Side-chain replacements in a minibinder against Ralstonia acyl carrier protein

The starting design was a helical minibinder of 84 residues, modelled with its first two helices lying against an acyl carrier protein from Ralstonia. All structures and binding changes described here were computed, and none was measured.

Target sequence: MTATITVQGARPHPTTSSLDEAAIRHWLTAHVASLLEQPEDSIDPALSFSYFGLDSVAAVGLSGDLESLLGRKLPATLTWDFPTIELLARHLAQD

Starting binder sequence: SEARRRRVEMILRRYAEFVEELEERFDNAGSREDARRALEHYLREYLPGLERYARSLSGDLRRAAERLVRYMKRTLRELERELN

This is the structural model for those sequences.
């Protein structure tokens, strides 16, 4: 299967405007940790924002911070519809 | 600071947009249960959060936040009446 191997070394590089899911997940983890003043390794991306004590004001602010990161308009309801870092990163990474 | 002020203004703008999105969800709700669930989220989470946030502000930012609290309360009461 030589055709499938020929692209193995050419991974796409993320950019700010086309960040992949892993890059968005990493950014969210660091940003949420910063908002809560907690270490990044204490942030479980599978647990809800409310579990970490991210209040509604911080959640609303996060949606605006993501607009700045991604350079596009986003609904203010993001964290309501996608209440974990994993879900939100997956949603935002769509082509 | 100016950076702090810009962040407060962004948060208040996002809250105003969030109220508009609630009205849209309410109008487009597929069931009465979905509408009630959306309204409860606002009553239990977002309205008290904004009220606390407004109290932490001063000057024109506090006044802007308090106007938004009153708008949000009015909207929630109107939607509550429609569910009764």

Along the binder's first helix, R7 paired with target D65, while M10, I11 and Y15 covered a helical patch formed by target V57, V60, G61 and G64. Binder R14 reached between that helix and a target loop running from L74 to T77. Farther along, binder F18, E21 and R25 met the loop and the target's W80 and D81 beyond it. On the binder's second helix, A38 and H41 rested on target W80, and E45, Y46 and Y53 gathered around target S56, V57 and V60. This design was the initial template, meaning the best design so far, on which a variant was built and against which it was judged.

The first variant changed E to M at position 21. The glutamate had lain against target P75, A76 and T77, hydrogen bonding to the backbone of the latter two and to the T77 side chain. The predicted effect on binding was essentially no change. Methionine touched only target T77, which suggested that those hydrogen bonds brought little net benefit, perhaps because water could satisfy the same groups.

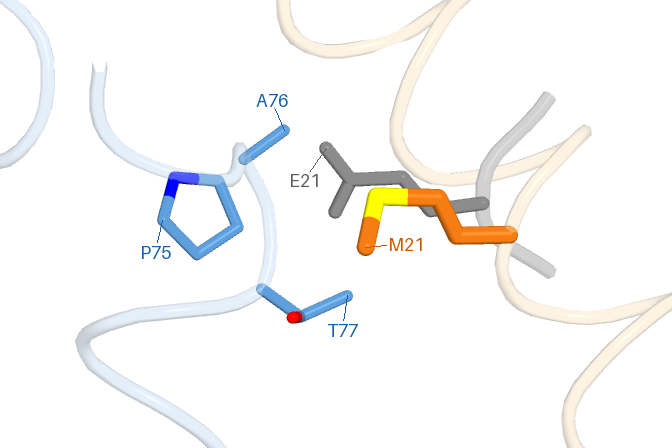
E to M at binder position 21 beside target P75, A76 and T77, with the old side chain in gray, the new one in orange and target residues in blue. Throughout, dashed lines are the polar contacts of just the one model drawn; the description keeps to bonds found in a majority of the models.

Next came R to K at position 14. The arginine had contacted target V60, S63, G64 and A76, formed a salt bridge with E67, and hydrogen bonded to S63 and the backbone of L74 and P75. Put simply, the binder was predicted to hold on about as tightly as before. Lysine made fewer contacts but kept the bridge to target E67 and the bond to L74, so a flexible, positively charged side chain seemed to be enough.

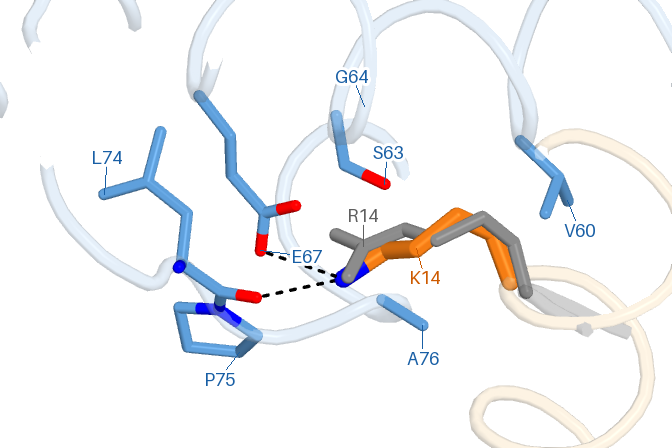
R to K at binder position 14, with target S63, E67, L74 and P75.

Another variant replaced Y with Q at position 42, where the tyrosine had only grazed target W80. With glutamine in place, the binder roughly matched the template in predicted binding. The new side chain lay against target W80 and hydrogen bonded to it, but binder H41 lost its contact with that ring. One interaction may simply have been traded for another.

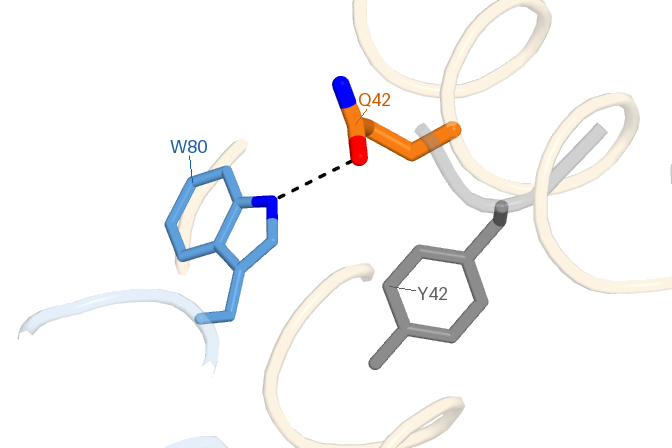
Y to Q at binder position 42, next to target W80.

Four replacements then came together: R to Q at position 14, Y to Q at 15, R to L at 25 and A to Q at 38. In the template, R14 had bridged to target E67, Y15 had hydrogen bonded to target S56 and covered V57 and V60, R25 had engaged target T77 and D81, and A38 had touched target W80. The computed result was a large loss of binding. The variant could not be placed reliably on the target. Removing salt bridges and an aromatic ring together was a plausible cause, although no single replacement could be blamed.

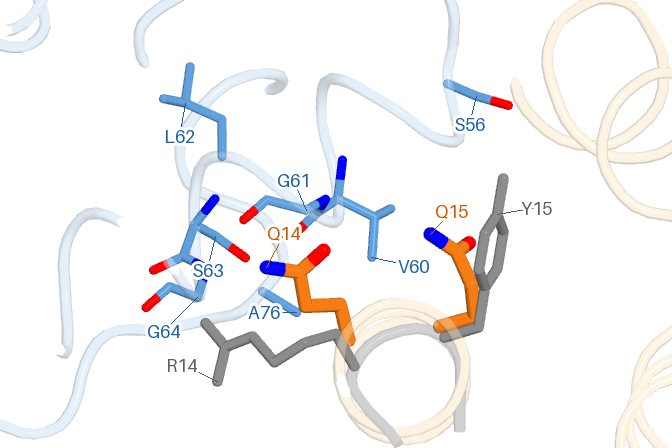
R to Q at binder position 14 and Y to Q at 15, laid onto the template's pose near target S56, V60, S63 and A76.

The next replacement was F to K at position 18, whose ring had sat against target A76, T77 and W80. In short, the binder was expected to stick far less tightly. No dependable bound arrangement emerged. The likely difficulty was putting a charge into a largely nonpolar part of the interface, where it would shed water without finding a partner.

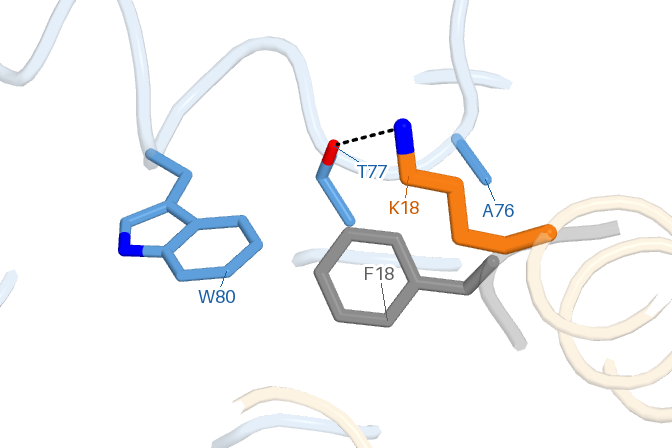
F to K at binder position 18, facing target A76, T77 and W80.

M to Y at position 10 altered a side chain that had stretched across target G61 and G64. Carrying tyrosine, the binder underperformed the template in the prediction. The ring touched only target G64, and binder R14 lost its hydrogen bond to the backbone of target P75. Glycines leave a shallow surface on a helix, and flexible methionine probably followed it better than a rigid ring did.

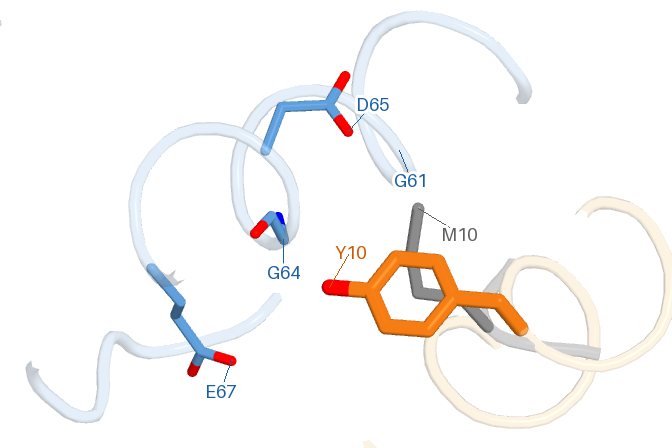
M to Y at binder position 10, with target G61, G64, D65 and E67.

The same contact with target G61 and G64 was varied by M to T at position 10. The prediction for this replacement was a loss of binding. Threonine made no lasting contact with the target, presumably because its short, branched side chain could not reach the glycines.

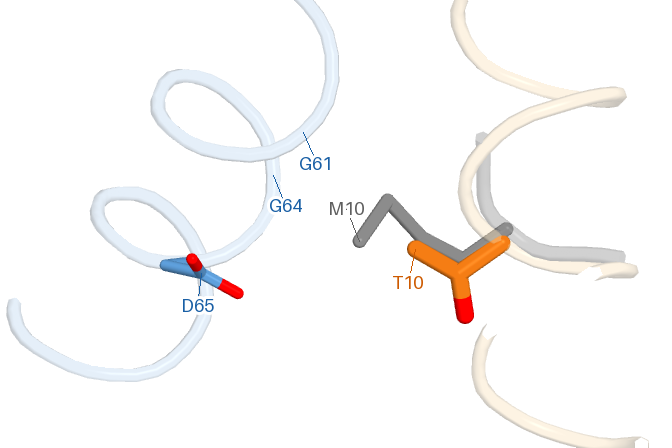
M to T at binder position 10, opposite target G61, G64 and D65.

R to W at position 14 exchanged the arginine that had linked target S63 and E67 to the loop backbone. Put plainly, the modelled binder held the target much less tightly. Tryptophan touched a broad stretch of the target, including V60, S63, G64, E67 and the loop from L74 to A76, but made neither the salt bridge nor the hydrogen bonds. Since lysine had been tolerated, the site appeared to value charge and hydrogen bonding above sheer coverage.

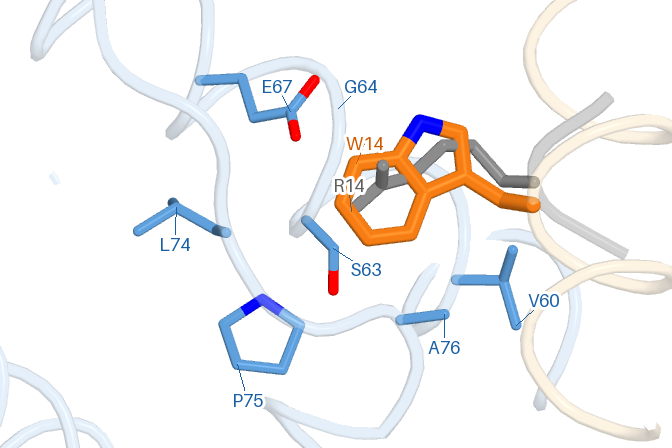
R to W at binder position 14, among target V60, S63, E67, L74 and A76.

The following variant combined M to F at position 10, I to V at 11, E to R at 21 and A to Y at 38. The original residues had touched, respectively, the target's G61 and G64, its V57, its loop from P75 to T77, and its W80. With these in place, predicted binding fell far short of the template's. There was no trustworthy model of the complex, so contacts could not explain the loss or divide it among the replacements.

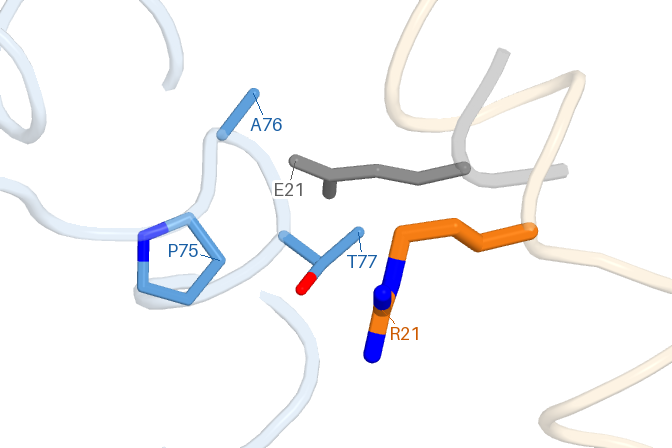
E to R at binder position 21, beside target P75, A76 and T77.

Another set comprised I to W at position 11, F to H at 18, R to K at 25 and E to R at 45. I11 had touched target V57, F18 had lain on target A76, T77 and W80, R25 had paired with target D81, and E45 had made a backbone hydrogen bond to target S56. The computed verdict was a large loss, and the binder's position on the target was uncertain. Crowding at position 11 or added polarity at 18 could have contributed, but neither replacement was tested alone.

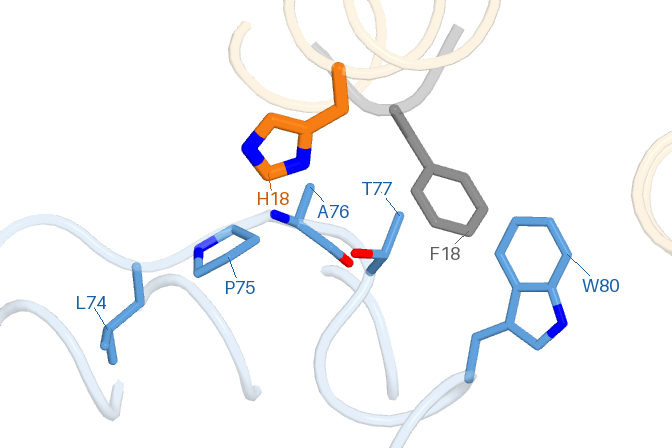
F to H at binder position 18, superimposed on the template's pose near target A76, T77 and W80.

G to L at position 49 added a side chain where glycine had only brushed target S56 and V57. The upshot was a binder predicted to stick less tightly. Leucine did reach target D55 and S56, but both are polar, and covering them with a bulky hydrocarbon may have cost more than the contact returned.

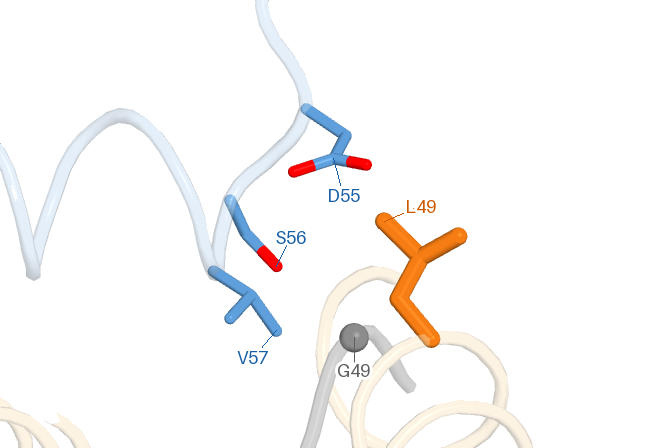
G to L at binder position 49, with target D55, S56 and V57.

Then came R to A at position 7, where the arginine had formed a salt bridge with target D65. With alanine there, the binder trailed the template in computed binding. The methyl group found no consistent partner on the target, suggesting that the charge pair had been useful even at the end of the interface.

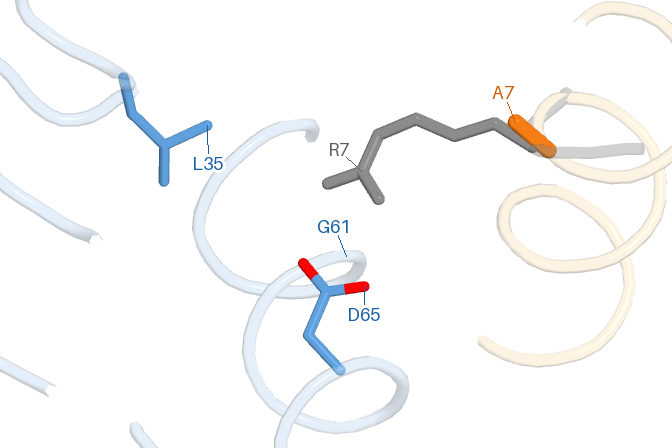
R to A at binder position 7, near target L35, G61 and D65.

E to T at position 21 shortened the residue that had hydrogen bonded to target A76 and T77. The binding prediction came back about unchanged. Threonine, like methionine, kept only a contact with target T77, strengthening the inference that the glutamate's hydrogen bonds were dispensable.

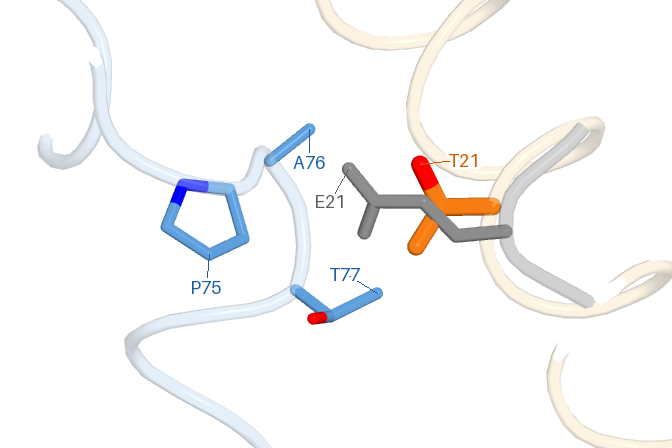
E to T at binder position 21, alongside target P75, A76 and T77.

H to W at position 41 enlarged a ring that had rested on target W80. In simple terms, the expected grip on the target stayed much the same. The new tryptophan leaned on that same residue and found no additional partner, so its extra surface apparently went unused.

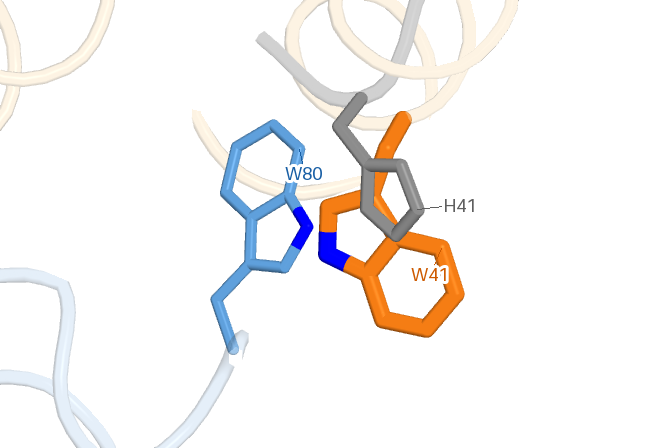
H to W at binder position 41, against target W80.

A further variant carried M to F at position 10, E to Q at 21, A to I at 38 and H to R at 41. The methionine had covered target G61 and G64, the glutamate had met the target loop, and the other two had touched target W80. So altered, the binder was about level with the template in predicted binding. Glutamine kept the hydrogen bonds to the loop backbone, and isoleucine and arginine both contacted target W80. Phenylalanine reached only target G64, as tyrosine had. It was either less costly than tyrosine or offset by the other replacements, and the contacts did not say which.

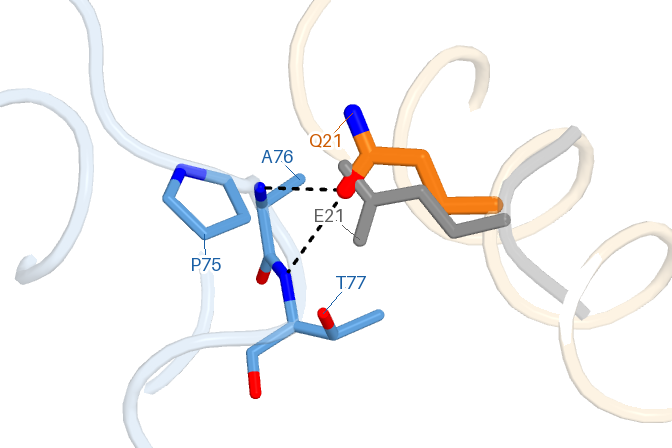
E to Q at binder position 21, with target P75, A76 and T77.

Y to R at position 46 replaced a ring that had lain against target S56 and V60. The predicted outcome was a large loss of binding, with no well-defined complex to inspect. A charged side chain was probably a poor substitute for an aromatic one so close to the target's valine.

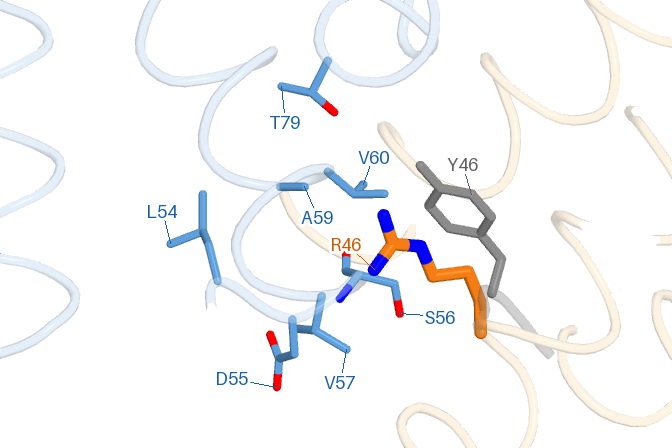
Y to R at binder position 46, laid onto the template's pose near target S56, V57, V60 and T79.

Next were R to K at position 7, E to D at 21, R to K at 25 and A to E at 38. The arginines had paired with target D65 and D81, the glutamate had bonded to the target loop, and the alanine had touched target W80. Taken together, these were predicted to loosen the binder's hold. Both salt bridges survived, and binder E38 added a hydrogen bond to target W80, but neither position 21 nor 25 hydrogen bonded to target T77 any longer. That combined loss, or a new negative charge facing an acidic target, might have been responsible. The starting design remained the template.

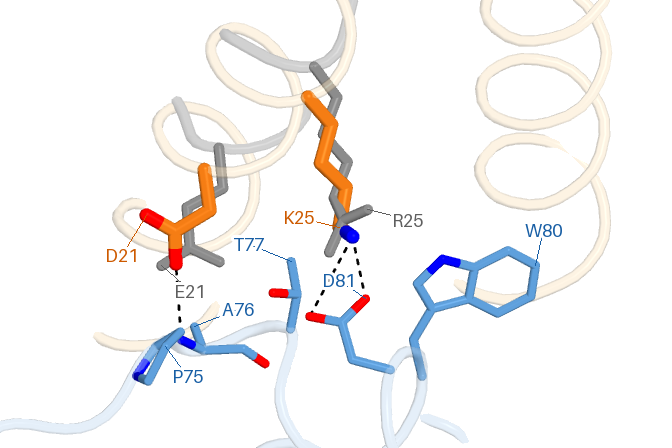
E to D at binder position 21 and R to K at 25, with target A76, T77, W80 and D81.

Y to F at position 46 removed the hydroxyl from the ring that had contacted target S56 and V60. With phenylalanine in place, the binder outperformed the template in predicted binding, and this variant became the new template. The ring now met target S56 and W80, and the residue made a backbone hydrogen bond to S56. Elsewhere, binder Y15 settled against target S56 and binder R52 paired with target D55, while binder I11 left target V57 and binder E21 gave up part of its hold on the loop. The gain may therefore have come from a small shift in seating toward target D55 and S56.

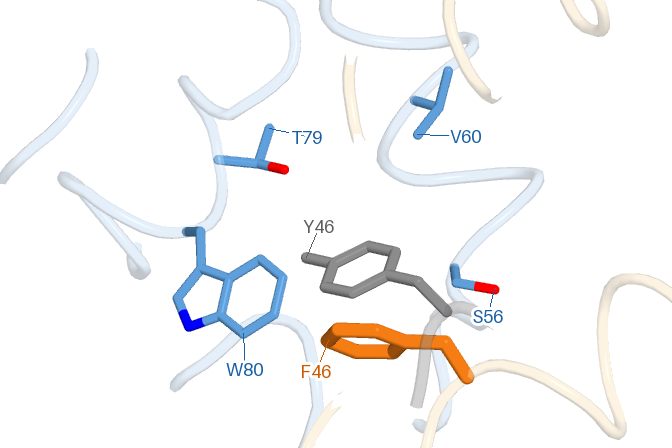
Y to F at binder position 46, among target S56, V60, T79 and W80.

On that template came F to A at position 18, F to Y at 46, G to P at 49 and K to R at 73. F18 had contacted target V60, A76, T77 and W80, F46 had touched target S56 and W80, and G49 had skimmed target D55 and V57. Binder K73, on the third helix, had made no regular contact. The computed call was a gain in binding, and all four replacements were carried forward.

Alanine scarcely reached target A76 and T77, but the restored tyrosine now lay against target T77 as well as S56 and W80, and binder E21 regained contacts with the loop. Proline rested on target D55, while binder R73 stayed out of the interface. Shrinking position 18 may have let the tyrosine take over some of the vacated space, and compact proline may have suited position 49 better than leucine had. No variant separated these effects, so the credit belonged to the combination.

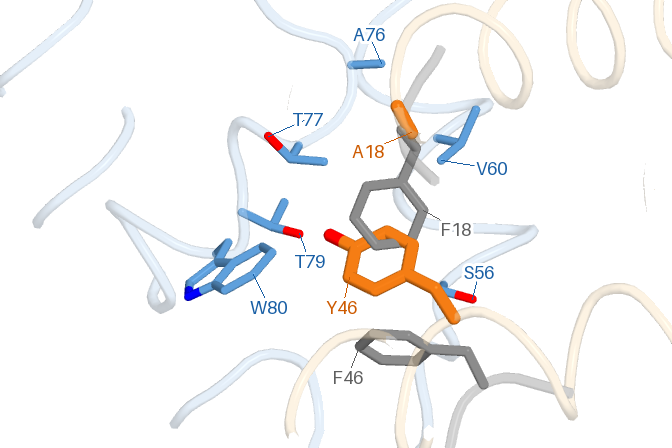
F to Y at binder position 46 and F to A at 18, with target S56, V60, A76, T77 and W80.

That variant was the best of the series and was predicted to bind far better than the starting design. Because position 46 had returned to tyrosine, it differed from the start only by F to A at position 18, G to P at 49 and K to R at 73.

Final binder sequence: SEARRRRVEMILRRYAEAVEELEERFDNAGSREDARRALEHYLREYLPPLERYARSLSGDLRRAAERLVRYMRRTLRELERELN

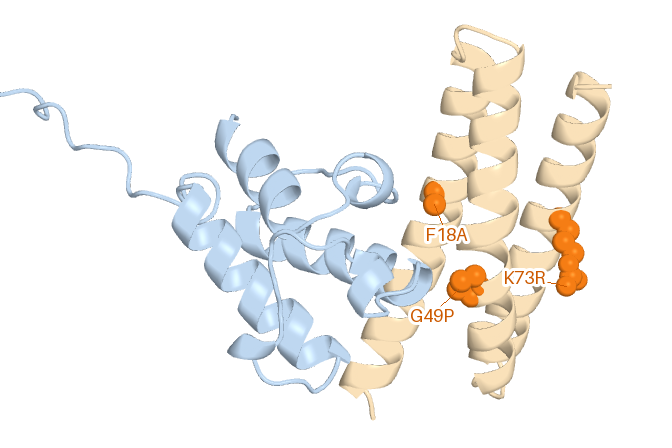
The whole final complex, with the target in pale blue, the binder in pale orange and the side chains that differ from the start as orange spheres.

Overall, the predictions favored a binder that met this target's acidic residues with positive charges and kept the middle of the interface uncharged. On the binder, that meant arginine at position 7 for target D65, and arginine or lysine at 14 for target E67 and the loop backbone. Methionine at 10 suited the target's glycine patch better than tyrosine or threonine. Position 46 called for an aromatic ring near target S56 and W80: phenylalanine did better in the starting background, while the best design used tyrosine together with alanine at 18 and proline at 49. That design also retained I11, Y15 and Y53 around target V57, and R25 against target D81, although none of these was varied alone.

Binder positions 21, 41 and 42 accepted the single replacements tried without any clear predicted benefit. The predictions argued against positive charge at 18 or 46, tryptophan at 14, leucine at 49 and alanine at 7. Touching more of the target was not enough to improve computed binding, which appeared to depend on matching each patch's chemistry and on how neighboring binder side chains shared the space.